User: The target is an HPt domain-containing protein from unclassified Lachnospiraceae, possibly just one domain of it, and the binder is a nanobody.

Target: MDADQKKMLEEKGFDVDGTMKRFLNNETLYLKCLRKFLDDSSFDKLKAAYQSGNCKEAFEGAHTMKGFVSNLGINEIYHLLIPMVEKLRVQDLNLDAEMNQLETLYRETYKVIEEL

Starting nanobody: QVQLQESGGGSVQAGGSLKLSCAASGRTFSIKAMGWFRQAPGQDREFVATISLFDKTYYADSVKGRFTISRDNAKNTGYLQMNSLKPEDTAVYYCAASFSGTAKYGDGFDYWGQGTQVTVSS

Folding the sequences together gives this model.
Amino acid sequence: MDADQKKMLEEKGFDVDGTMKRFLNNETLYLKCLRKFLDDSSFDKLKAAYQSGNCKEAFEGAHTMKGFVSNLGINEIYHLLIPMVEKLRVQDLNLDAEMNQLETLYRETYKVIEEL
Amino acid sequence: QVQLQESGGGSVQAGGSLKLSCAASGRTFSIKAMGWFRQAPGQDREFVATISLFDKTYYADSVKGRFTISRDNAKNTGYLQMNSLKPEDTAVYYCAASFSGTAKYGDGFDYWGQGTQVTVSS
């Protein structure tokens, strides 16, 4: 990871240094895992389940996505997903604002990782 | 899980234009990339263009500056605008889709249409 790539991630709120310690400073492995974001289906499943009112599947998608982005240091998405997961846990589907914000962050994060 | 149908092919004179469409149905919300490929008689299928989920584009050198790939996610439809057509562009054009965000040039496309004929005469 060069200095420009690191700066680009940090400007989008990634915790690069803290996450790198979890990866034992293996930059190649971290970048490989970040690129798996481009293949991840948990957001797609969350969105489809939310739109159909399937609270159980929406919870499972959001919970999976939360763990995934936490492991990668994608903290803006992680912090948004925390209260969303708790609402879904109690079958509260009043999440339109949060889903819109999540989709914006997903788009921005996807674009950043796509350039790596 | 995804079905793709091309349309808009046909015959044109050299220098002309065509716009191809690719309608997707099925599990369309999981499509991370759409692509266009072409195959002339007796030739291997070749890459033409790819567009990613959020509109990053890739082109074969032979079509850069003449072809434009685009997509409309609300309609689940991809497009290929082909300008300044040459007889060498004559081929069956195939639409392709991938659930992988790393699909770019020719690799990682798992879903294919049946193709539409484009014929460019002198």
């Amino acid at each position: 990871m060069d200095a420009d790539q690191k700066k680009m991630l940090e400007e989008k709120g990634f915790d690069v240094d803290g996450t790198m310690k979890r990866f034992l400073n293996n930059e190649t492995l971290y970048l490989k895992c970040l690129r798996k974001f481009l293949d991840d289906s948990s957001f797609d499943k969350l969105k489809a389940a939310y739109q159909s009112g399937n609270c159980k599947e929406a919870f499972e998608g959001a919970h999976t996505m939360k763990g995934f982005v936490s492991n990668l240091g994608i903290n803006e998405i992680y912090h948004l997903l925390i209260p969303m997961v708790e609402k879904l846990r109690v079958q509260d589907l009043n999440l339109d604002a949060e889903m819109n914000q999540l989709e914006t962050l997903y788009r921005e994060t996807y674009k950043v990782i796509e350039e790596l | 899980q995804v079905q793709l149908q091309e349309s808009g092919g046909g015959s044109v004179q050299a220098g002309g234009s065509l716009k191809l469409s690719c309608a997707a149905s099925g599990r369309t919300f999981s499509i991370k990339a759409m692509g266009w490929f072409r195959q002339a008689p007796g030739q291997d299928r070749e890459f033409v263009a790819t567009i990613s989920l959020f509109d990053k584009t890739y082109y074969a050198d032979s079509v850069k500056g003449r072809f434009t790939i685009s997509r409309d996610n609300a309609k689940n439809t991809g497009y290929l605008q082909m300008n300044s057509l040459k007889p060498e562009d004559t081929a069956v054009y195939y639409c392709a889709a991938s659930f992988s965000g790393t699909a770019k040039y020719g690799d990682g496309f798992d879903y294919w249409g049946q193709g539409t004929q484009v014929t460019v005469s002198s």

How does the starting design sit?

Reply: All three CDR loops meet a largely helical surface. Numbering is sequential along each chain, not by an antibody scheme. In CDR1, Phe29 rests on target Asp44 and Ala48, while Lys32 forms a salt bridge with Asp44 and a hydrogen bond with Tyr106. In CDR2, Leu53 and Phe54 cover the area around target Tyr110, Ser52 hydrogen-bonds to Glu114, and Lys56 pairs with Glu115. In CDR3, Ser100 bonds to target Asp39, and the Gly101 backbone to Leu38 and Asp39.

Every structure here, and every gain, loss or lack of change in binding, is a computational estimate rather than a measurement.

User: What do the nanobody mutations Lys32→Glu and Ser100→Arg do?

Reply: This candidate is predicted to bind far more weakly, with no reliable pose. Glu32 would put a negative charge beside target Asp44, probably turning attraction into repulsion, though Arg100 may contribute too. The starting design remains the baseline.

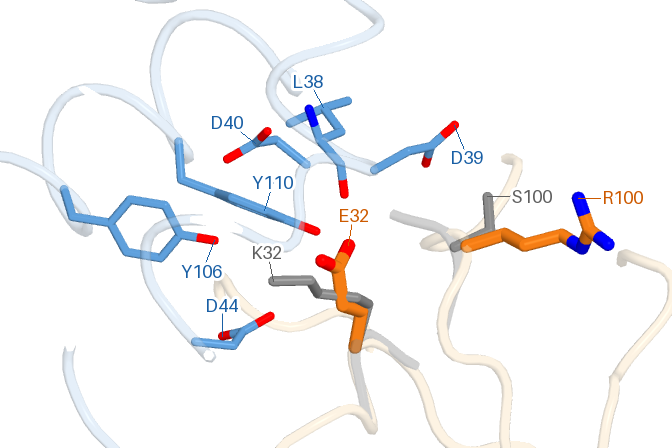
Lys32→Glu and Ser100→Arg overlaid on the earlier pose near target Asp39, Asp44 and Tyr106, with old side chains gray, new ones orange and target residues blue. The close-ups each come from a single predicted structure, whose polar contacts are dashed; only those that persist from model to model count as bonds in the text.

User: What about Phe29→Tyr, Ser30→Trp, Phe54→Pro and Ser100→Asp?

Reply: Computed binding goes down sharply, and the placement is uncertain. Proline removes the ring lying against target Tyr106, Arg107, Tyr110 and Lys111, and Asp100 would face the like-charged target Asp39. Any of the four could be responsible.

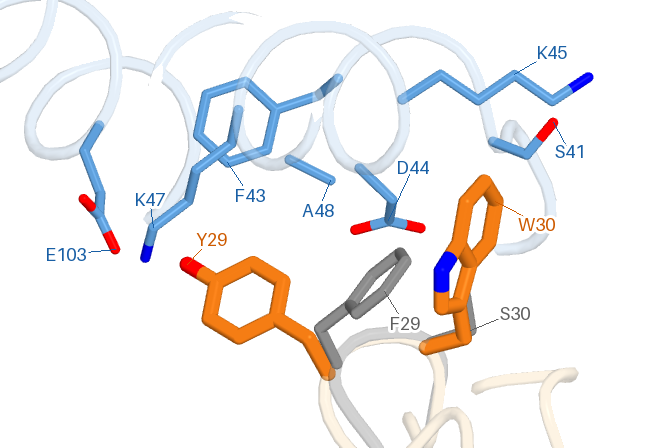
Phe29→Tyr and Ser30→Trp superimposed on the earlier pose near target Asp44 and Ala48.

User: And Leu53→Ile with Thr102→Ala?

Reply: The pair is expected to reduce affinity. Ile53 still meets target Tyr110, and position 102 only grazes Leu38 and Asp39 either way, so the contacts offer no explanation.

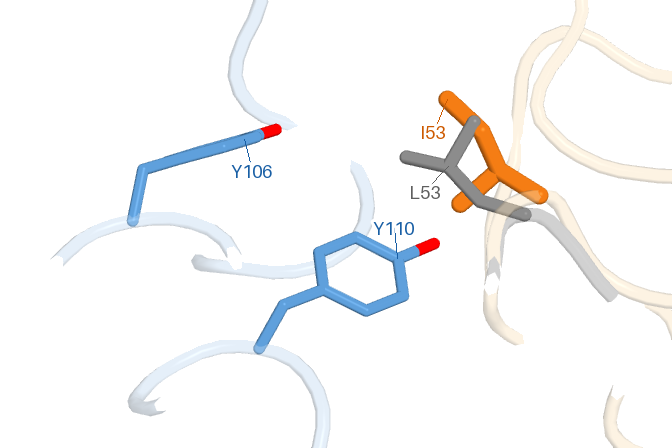
Leu53→Ile beside target Tyr106 and Tyr110.

User: Suppose Leu53→Ile comes with Lys56→Arg instead?

Reply: That is predicted to be deleterious too. Arg56 keeps the salt bridge to target Glu115 but no longer packs against it. Both candidates share Ile53, whose branching near the backbone may fit Tyr110 less well, but neither isolates it.

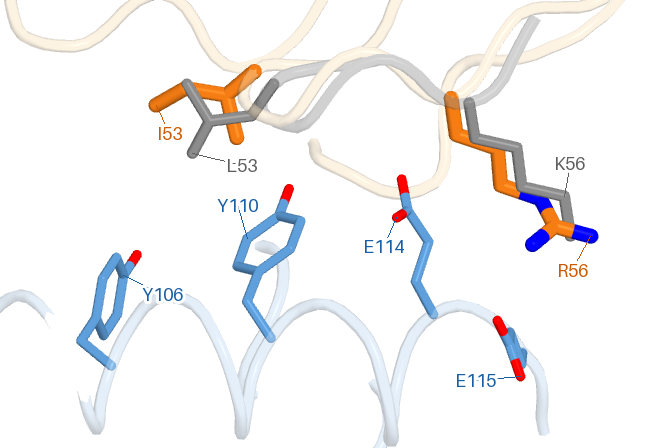
Lys56→Arg and Leu53→Ile with target Tyr110, Glu114 and Glu115.

User: How do Lys32→Arg and Ala103→Arg fare?

Reply: This candidate is predicted to bind more tightly and becomes the baseline. Arg32 keeps the bonds to target Asp44 and Tyr106, leans on Asp39 and adds a hydrogen bond to the Asp40 backbone. Its guanidinium group can serve more acceptors than lysine's amine, which plausibly suits this oxygen-rich site. Arg103 has no lasting contact, although its charge could matter. Phe29 meanwhile leaves target Ala48, and Gly101 loses its bond to Leu38.

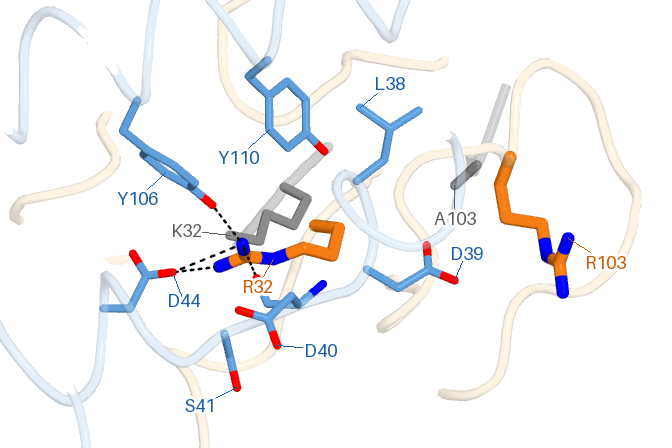
Lys32→Arg and Ala103→Arg, shown with target Asp39, Asp40, Asp44 and Tyr106.

User: What happens with Phe54→Leu and Phe99→Tyr?

Reply: Computed binding falls steeply, leaving no dependable pose. Leucine is hydrophobic but lacks the flat face that Phe54 presents to target Tyr106, Arg107 and Tyr110. That may matter more than the change at 99, which only brushes Asp39 in the baseline.

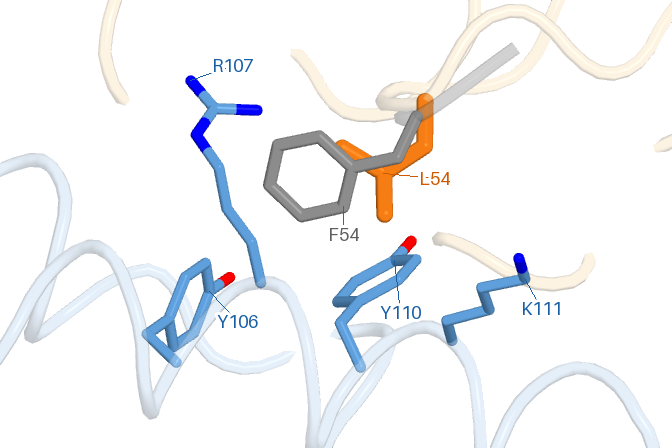
Phe54→Leu among target Tyr106, Arg107, Tyr110 and Lys111.

User: What about Ala33→Arg, Phe99→Tyr, Gly101→Ala and Thr102→Ser?

Reply: Together they are expected to enhance affinity, and all four enter the baseline. Ala101 packs against target Leu38, and its backbone bonds to Arg35 as well as Asp39. Where Thr102 simply rested on Arg35, Ser102 adds backbone bonds to Arg35 and Asp39 and a side-chain bond to Asp39. Small residues may let the loop settle closer.

Elsewhere, the Ser30 backbone bonds to target Asp44, and Arg32 trades its packing on Asp39 for Tyr110 and a bond to the Leu38 backbone. Arg33 and Tyr99 make little or no contact, but no single mutation can be credited.

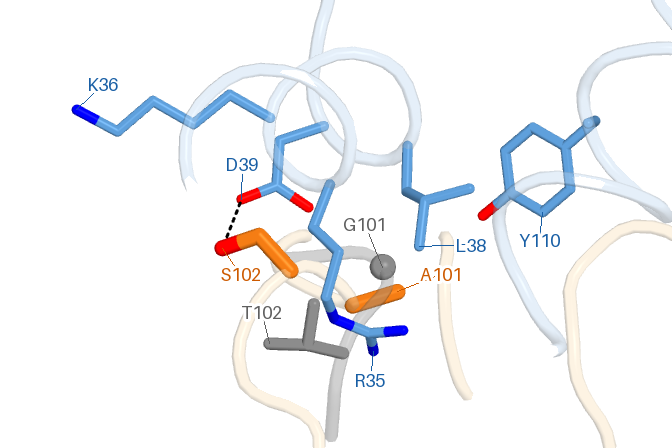
Thr102→Ser and Gly101→Ala near target Arg35, Leu38 and Asp39.

User: And Leu53→Trp with Lys104→Trp?

Reply: By the score, that is far inferior. Trp53 still touches target Tyr110, but Trp104 gives up lysine's packing on Arg35 and Leu116 and its bond to the Leu116 backbone. Ala101 also loses its bond to Arg35, so CDR3 may be less well anchored.

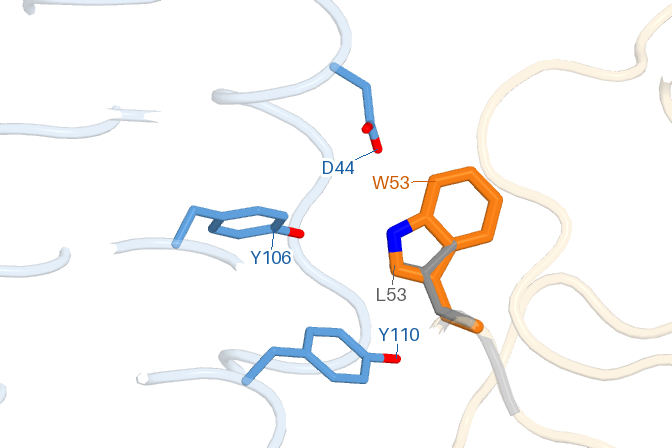
Leu53→Trp with target Asp44, Tyr106 and Tyr110.

User: How about Phe29→Leu and Leu53→Tyr?

Reply: The candidate is predicted to bind more weakly. Position 29 shifts from target Ser41 and Asp44 to Asp44 and Lys45, and Tyr53 gains a hydrogen bond to Asp44. However, Arg32 leaves Tyr110, and backbone bonds from Ser30 to Asp44 and Ser102 to Arg35 disappear. A new bond need not pay for disturbing others.

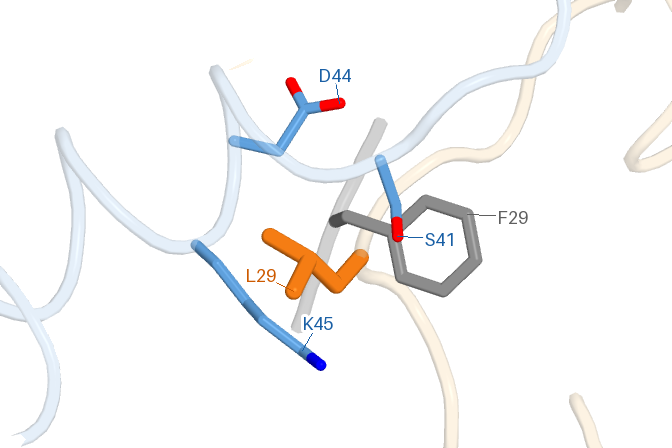
Phe29→Leu near target Ser41, Asp44 and Lys45.

User: What if Phe29→Leu is paired with Tyr99→Phe?

Reply: The pair is predicted to be strongly deleterious, with no trustworthy pose. The contacts don't explain this, since Leu29 and Phe99 each appear in other designs that dock.

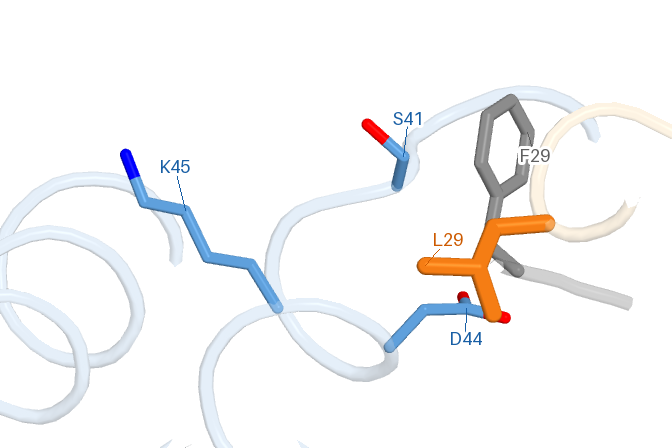
Phe29→Leu placed on the earlier pose by target Ser41, Asp44 and Lys45.

User: What do Tyr99→Ile and Ser100→Arg do?

Reply: Computed binding goes down. Both residues only skim target Asp39, so Ser100's hydrogen bond goes without a salt bridge replacing it. Binder Arg103 also comes close to the like-charged target Arg35, and Arg32 loses its bond to Leu38. Opposite charges help little unless geometry brings them together.

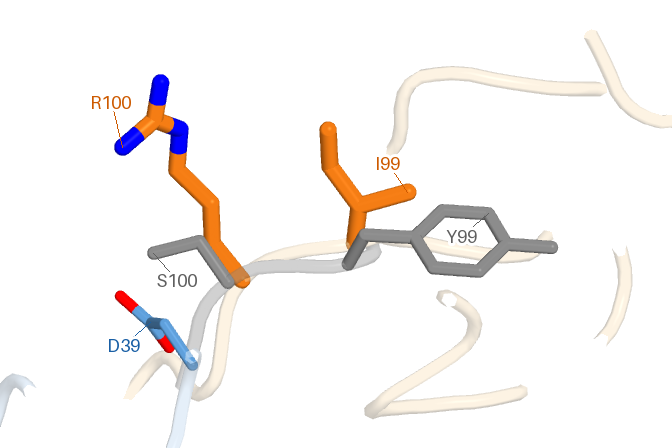
Ser100→Arg and Tyr99→Ile near target Asp39.

User: And Phe29→Pro with Ser100→Thr?

Reply: This candidate is superior by the score and takes over as the baseline. Pro29 keeps the contacts with target Ser41 and Asp44, Thr100 packs on Asp39 in place of a hydrogen bond, and Arg32 leaves Tyr110. These changes don't account for the gain, though proline and threonine might both stiffen their loops usefully.

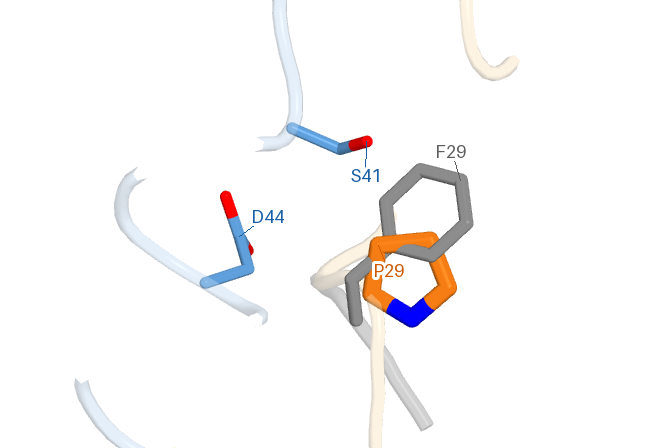
Phe29→Pro beside target Ser41 and Asp44.

User: What about Phe54→Ala and Tyr99→Leu?

Reply: They are expected to reduce affinity greatly. Ala54 reaches target Tyr110 and Lys111 but not Tyr106 or Arg107, and Leu99 has no stable contact. The salt bridge from Lys56 to Glu115 also goes, suggesting that the ring helps seat CDR2.

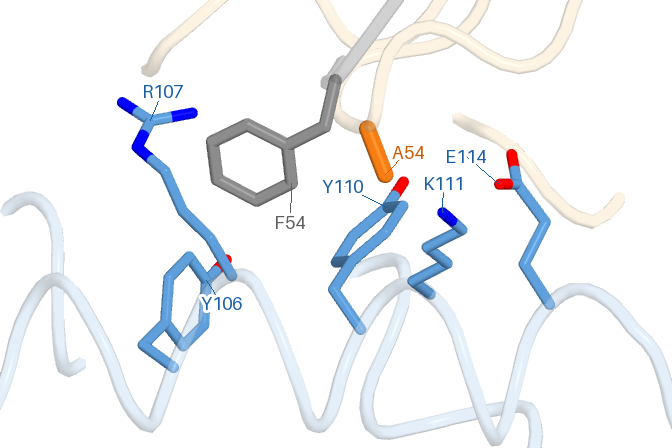
Phe54→Ala with target Tyr106, Arg107, Tyr110 and Lys111.

User: How do Ser30→Tyr and Arg32→Ala fare?

Reply: Binding is predicted to be much weaker, and no clear pose emerges. Alanine cannot reproduce Arg32's bonds to target Leu38, Asp40, Asp44 and Tyr106. Tyrosine may also be too large where Ser30 holds Asp44 through both backbone and side chain.

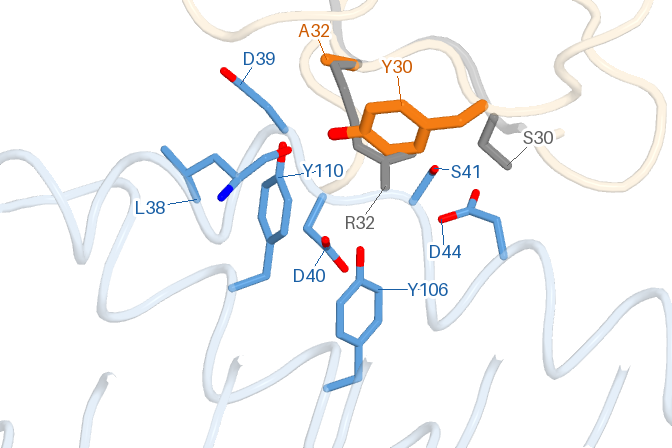
Arg32→Ala and Ser30→Tyr overlaid on the earlier pose near target Leu38, Asp40, Asp44 and Tyr106.

User: And Ser30→Asn with Ser52→Asn?

Reply: Computed binding drops heavily, without a convincing placement. The serines bond to target Asp44 and Glu114, respectively. Asparagine can also donate hydrogen bonds, but its longer amide may not fit where a short hydroxyl does.

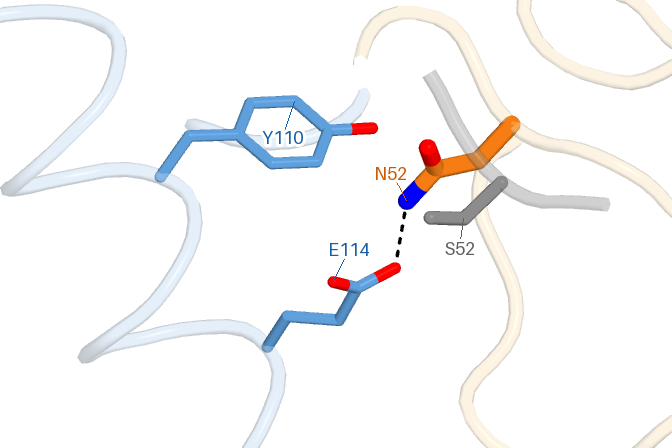
Ser52→Asn near target Tyr110 and Glu114.

User: What of Ser52→Arg and Ala101→Leu?

Reply: The result is far inferior by the score, and its pose is unresolved. Arginine would complement target Glu114 in charge, but both mutations add bulk at close contacts. Leu101 could crowd target Leu38 and pull the backbone away from Arg35 and Asp39.

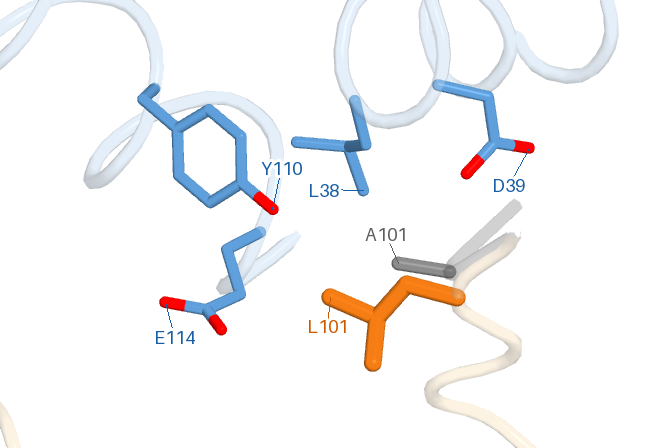
Ala101→Leu with target Leu38, Asp39 and Tyr110.

User: What about Arg32→Lys, Ser52→Arg, Lys56→Glu and Thr100→Lys?

Reply: The set is predicted to be highly deleterious, with no credible pose. Glu56 would face target Glu114 and Glu115 with the same charge, and Lys32 offers fewer hydrogen bonds than arginine. Long side chains also replace small ones at 52 and 100, so the causes can't be separated.

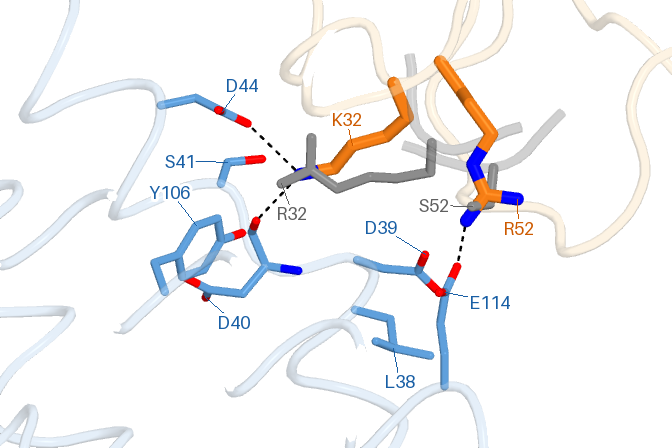
Arg32→Lys and Ser52→Arg near target Asp40, Asp44, Tyr106 and Glu114.

User: And Phe54→Asp with Ser102→His?

Reply: A large reduction in affinity is expected, and the docking is uncertain. Aspartate replaces the ring with a small charged group, poorly suited to the target's tyrosines despite Arg107 and Lys111 nearby. Histidine may not fit where Ser102 nestles against target Arg35, Lys36 and Asp39.

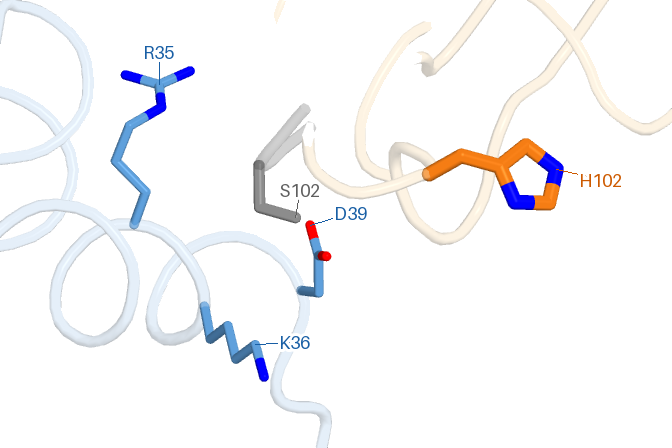
Ser102→His superimposed on the earlier pose by target Arg35, Lys36 and Asp39.

User: What happens with Phe54→Trp and Tyr99→Gln?

Reply: This candidate is predicted to bind far more weakly. Trp54 keeps target Arg107, Tyr110 and Lys111 but misses Tyr106, so a larger ring does not mean better coverage. Gln99 makes no lasting contact, and Ala101 and Ser102 both lose their bonds to target Arg35. Either mutation could be shifting the fit.

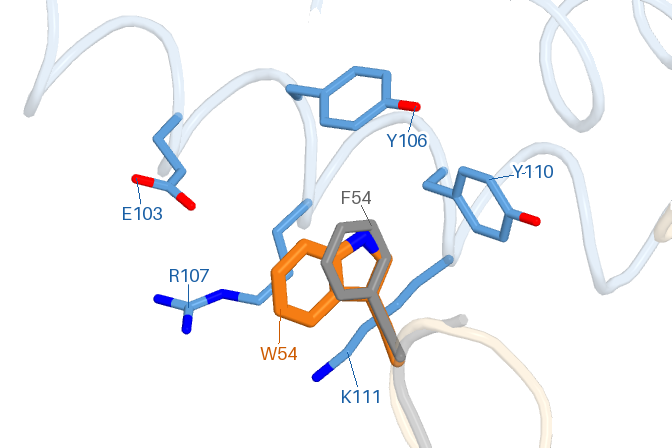
Phe54→Trp among target Tyr106, Arg107, Tyr110 and Lys111.

User: Which design comes out best overall?

Reply: The baseline carrying Phe29→Pro, Lys32→Arg, Ala33→Arg, Phe99→Tyr, Ser100→Thr, Gly101→Ala, Thr102→Ser and Ala103→Arg. It is predicted to bind far more tightly than the starting design, with a confidently modelled interface.

Final nanobody: QVQLQESGGGSVQAGGSLKLSCAASGRTPSIRRMGWFRQAPGQDREFVATISLFDKTYYADSVKGRFTISRDNAKNTGYLQMNSLKPEDTAVYYCAASYTASRKYGDGFDYWGQGTQVTVSS

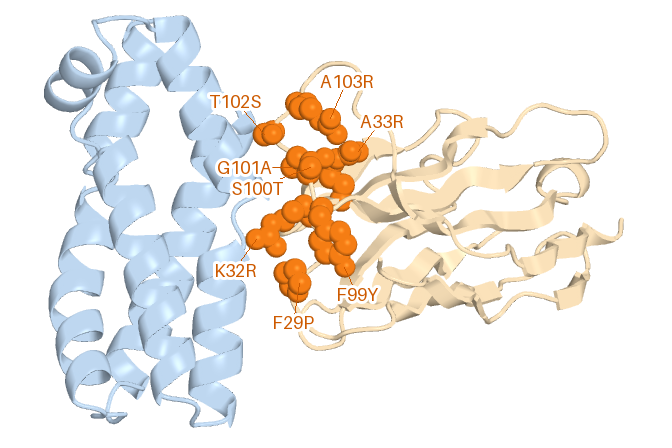
The whole final complex, with the target pale blue, the binder pale orange and side chains that differ from the start as orange spheres.

User: So what does this target want from a binder?

Reply: The predictions favor hydrogen-bond donors and positive charge at its acidic sites, and a well-fitted ring on its tyrosines. In CDR1, that means arginine at 32, linking target Asp44, Tyr106 and the Leu38 and Asp40 backbones, supported by Ser30 and Pro29. In CDR2, it means phenylalanine at 54 and leucine at 53 around target Tyr110, a small hydroxyl at 52 for Glu114, and lysine at 56 for Glu115. In CDR3, small residues at 100 to 102 lie along target Arg35 to Asp39, with Lys104 reaching Leu116.

They disfavor acidic side chains at binder positions 32, 56 and 100, extra bulk at 30, 52 and 100 to 102, and the tested replacements for Leu53 and Phe54. Because the mutations always come in groups, each single-position preference remains an inference.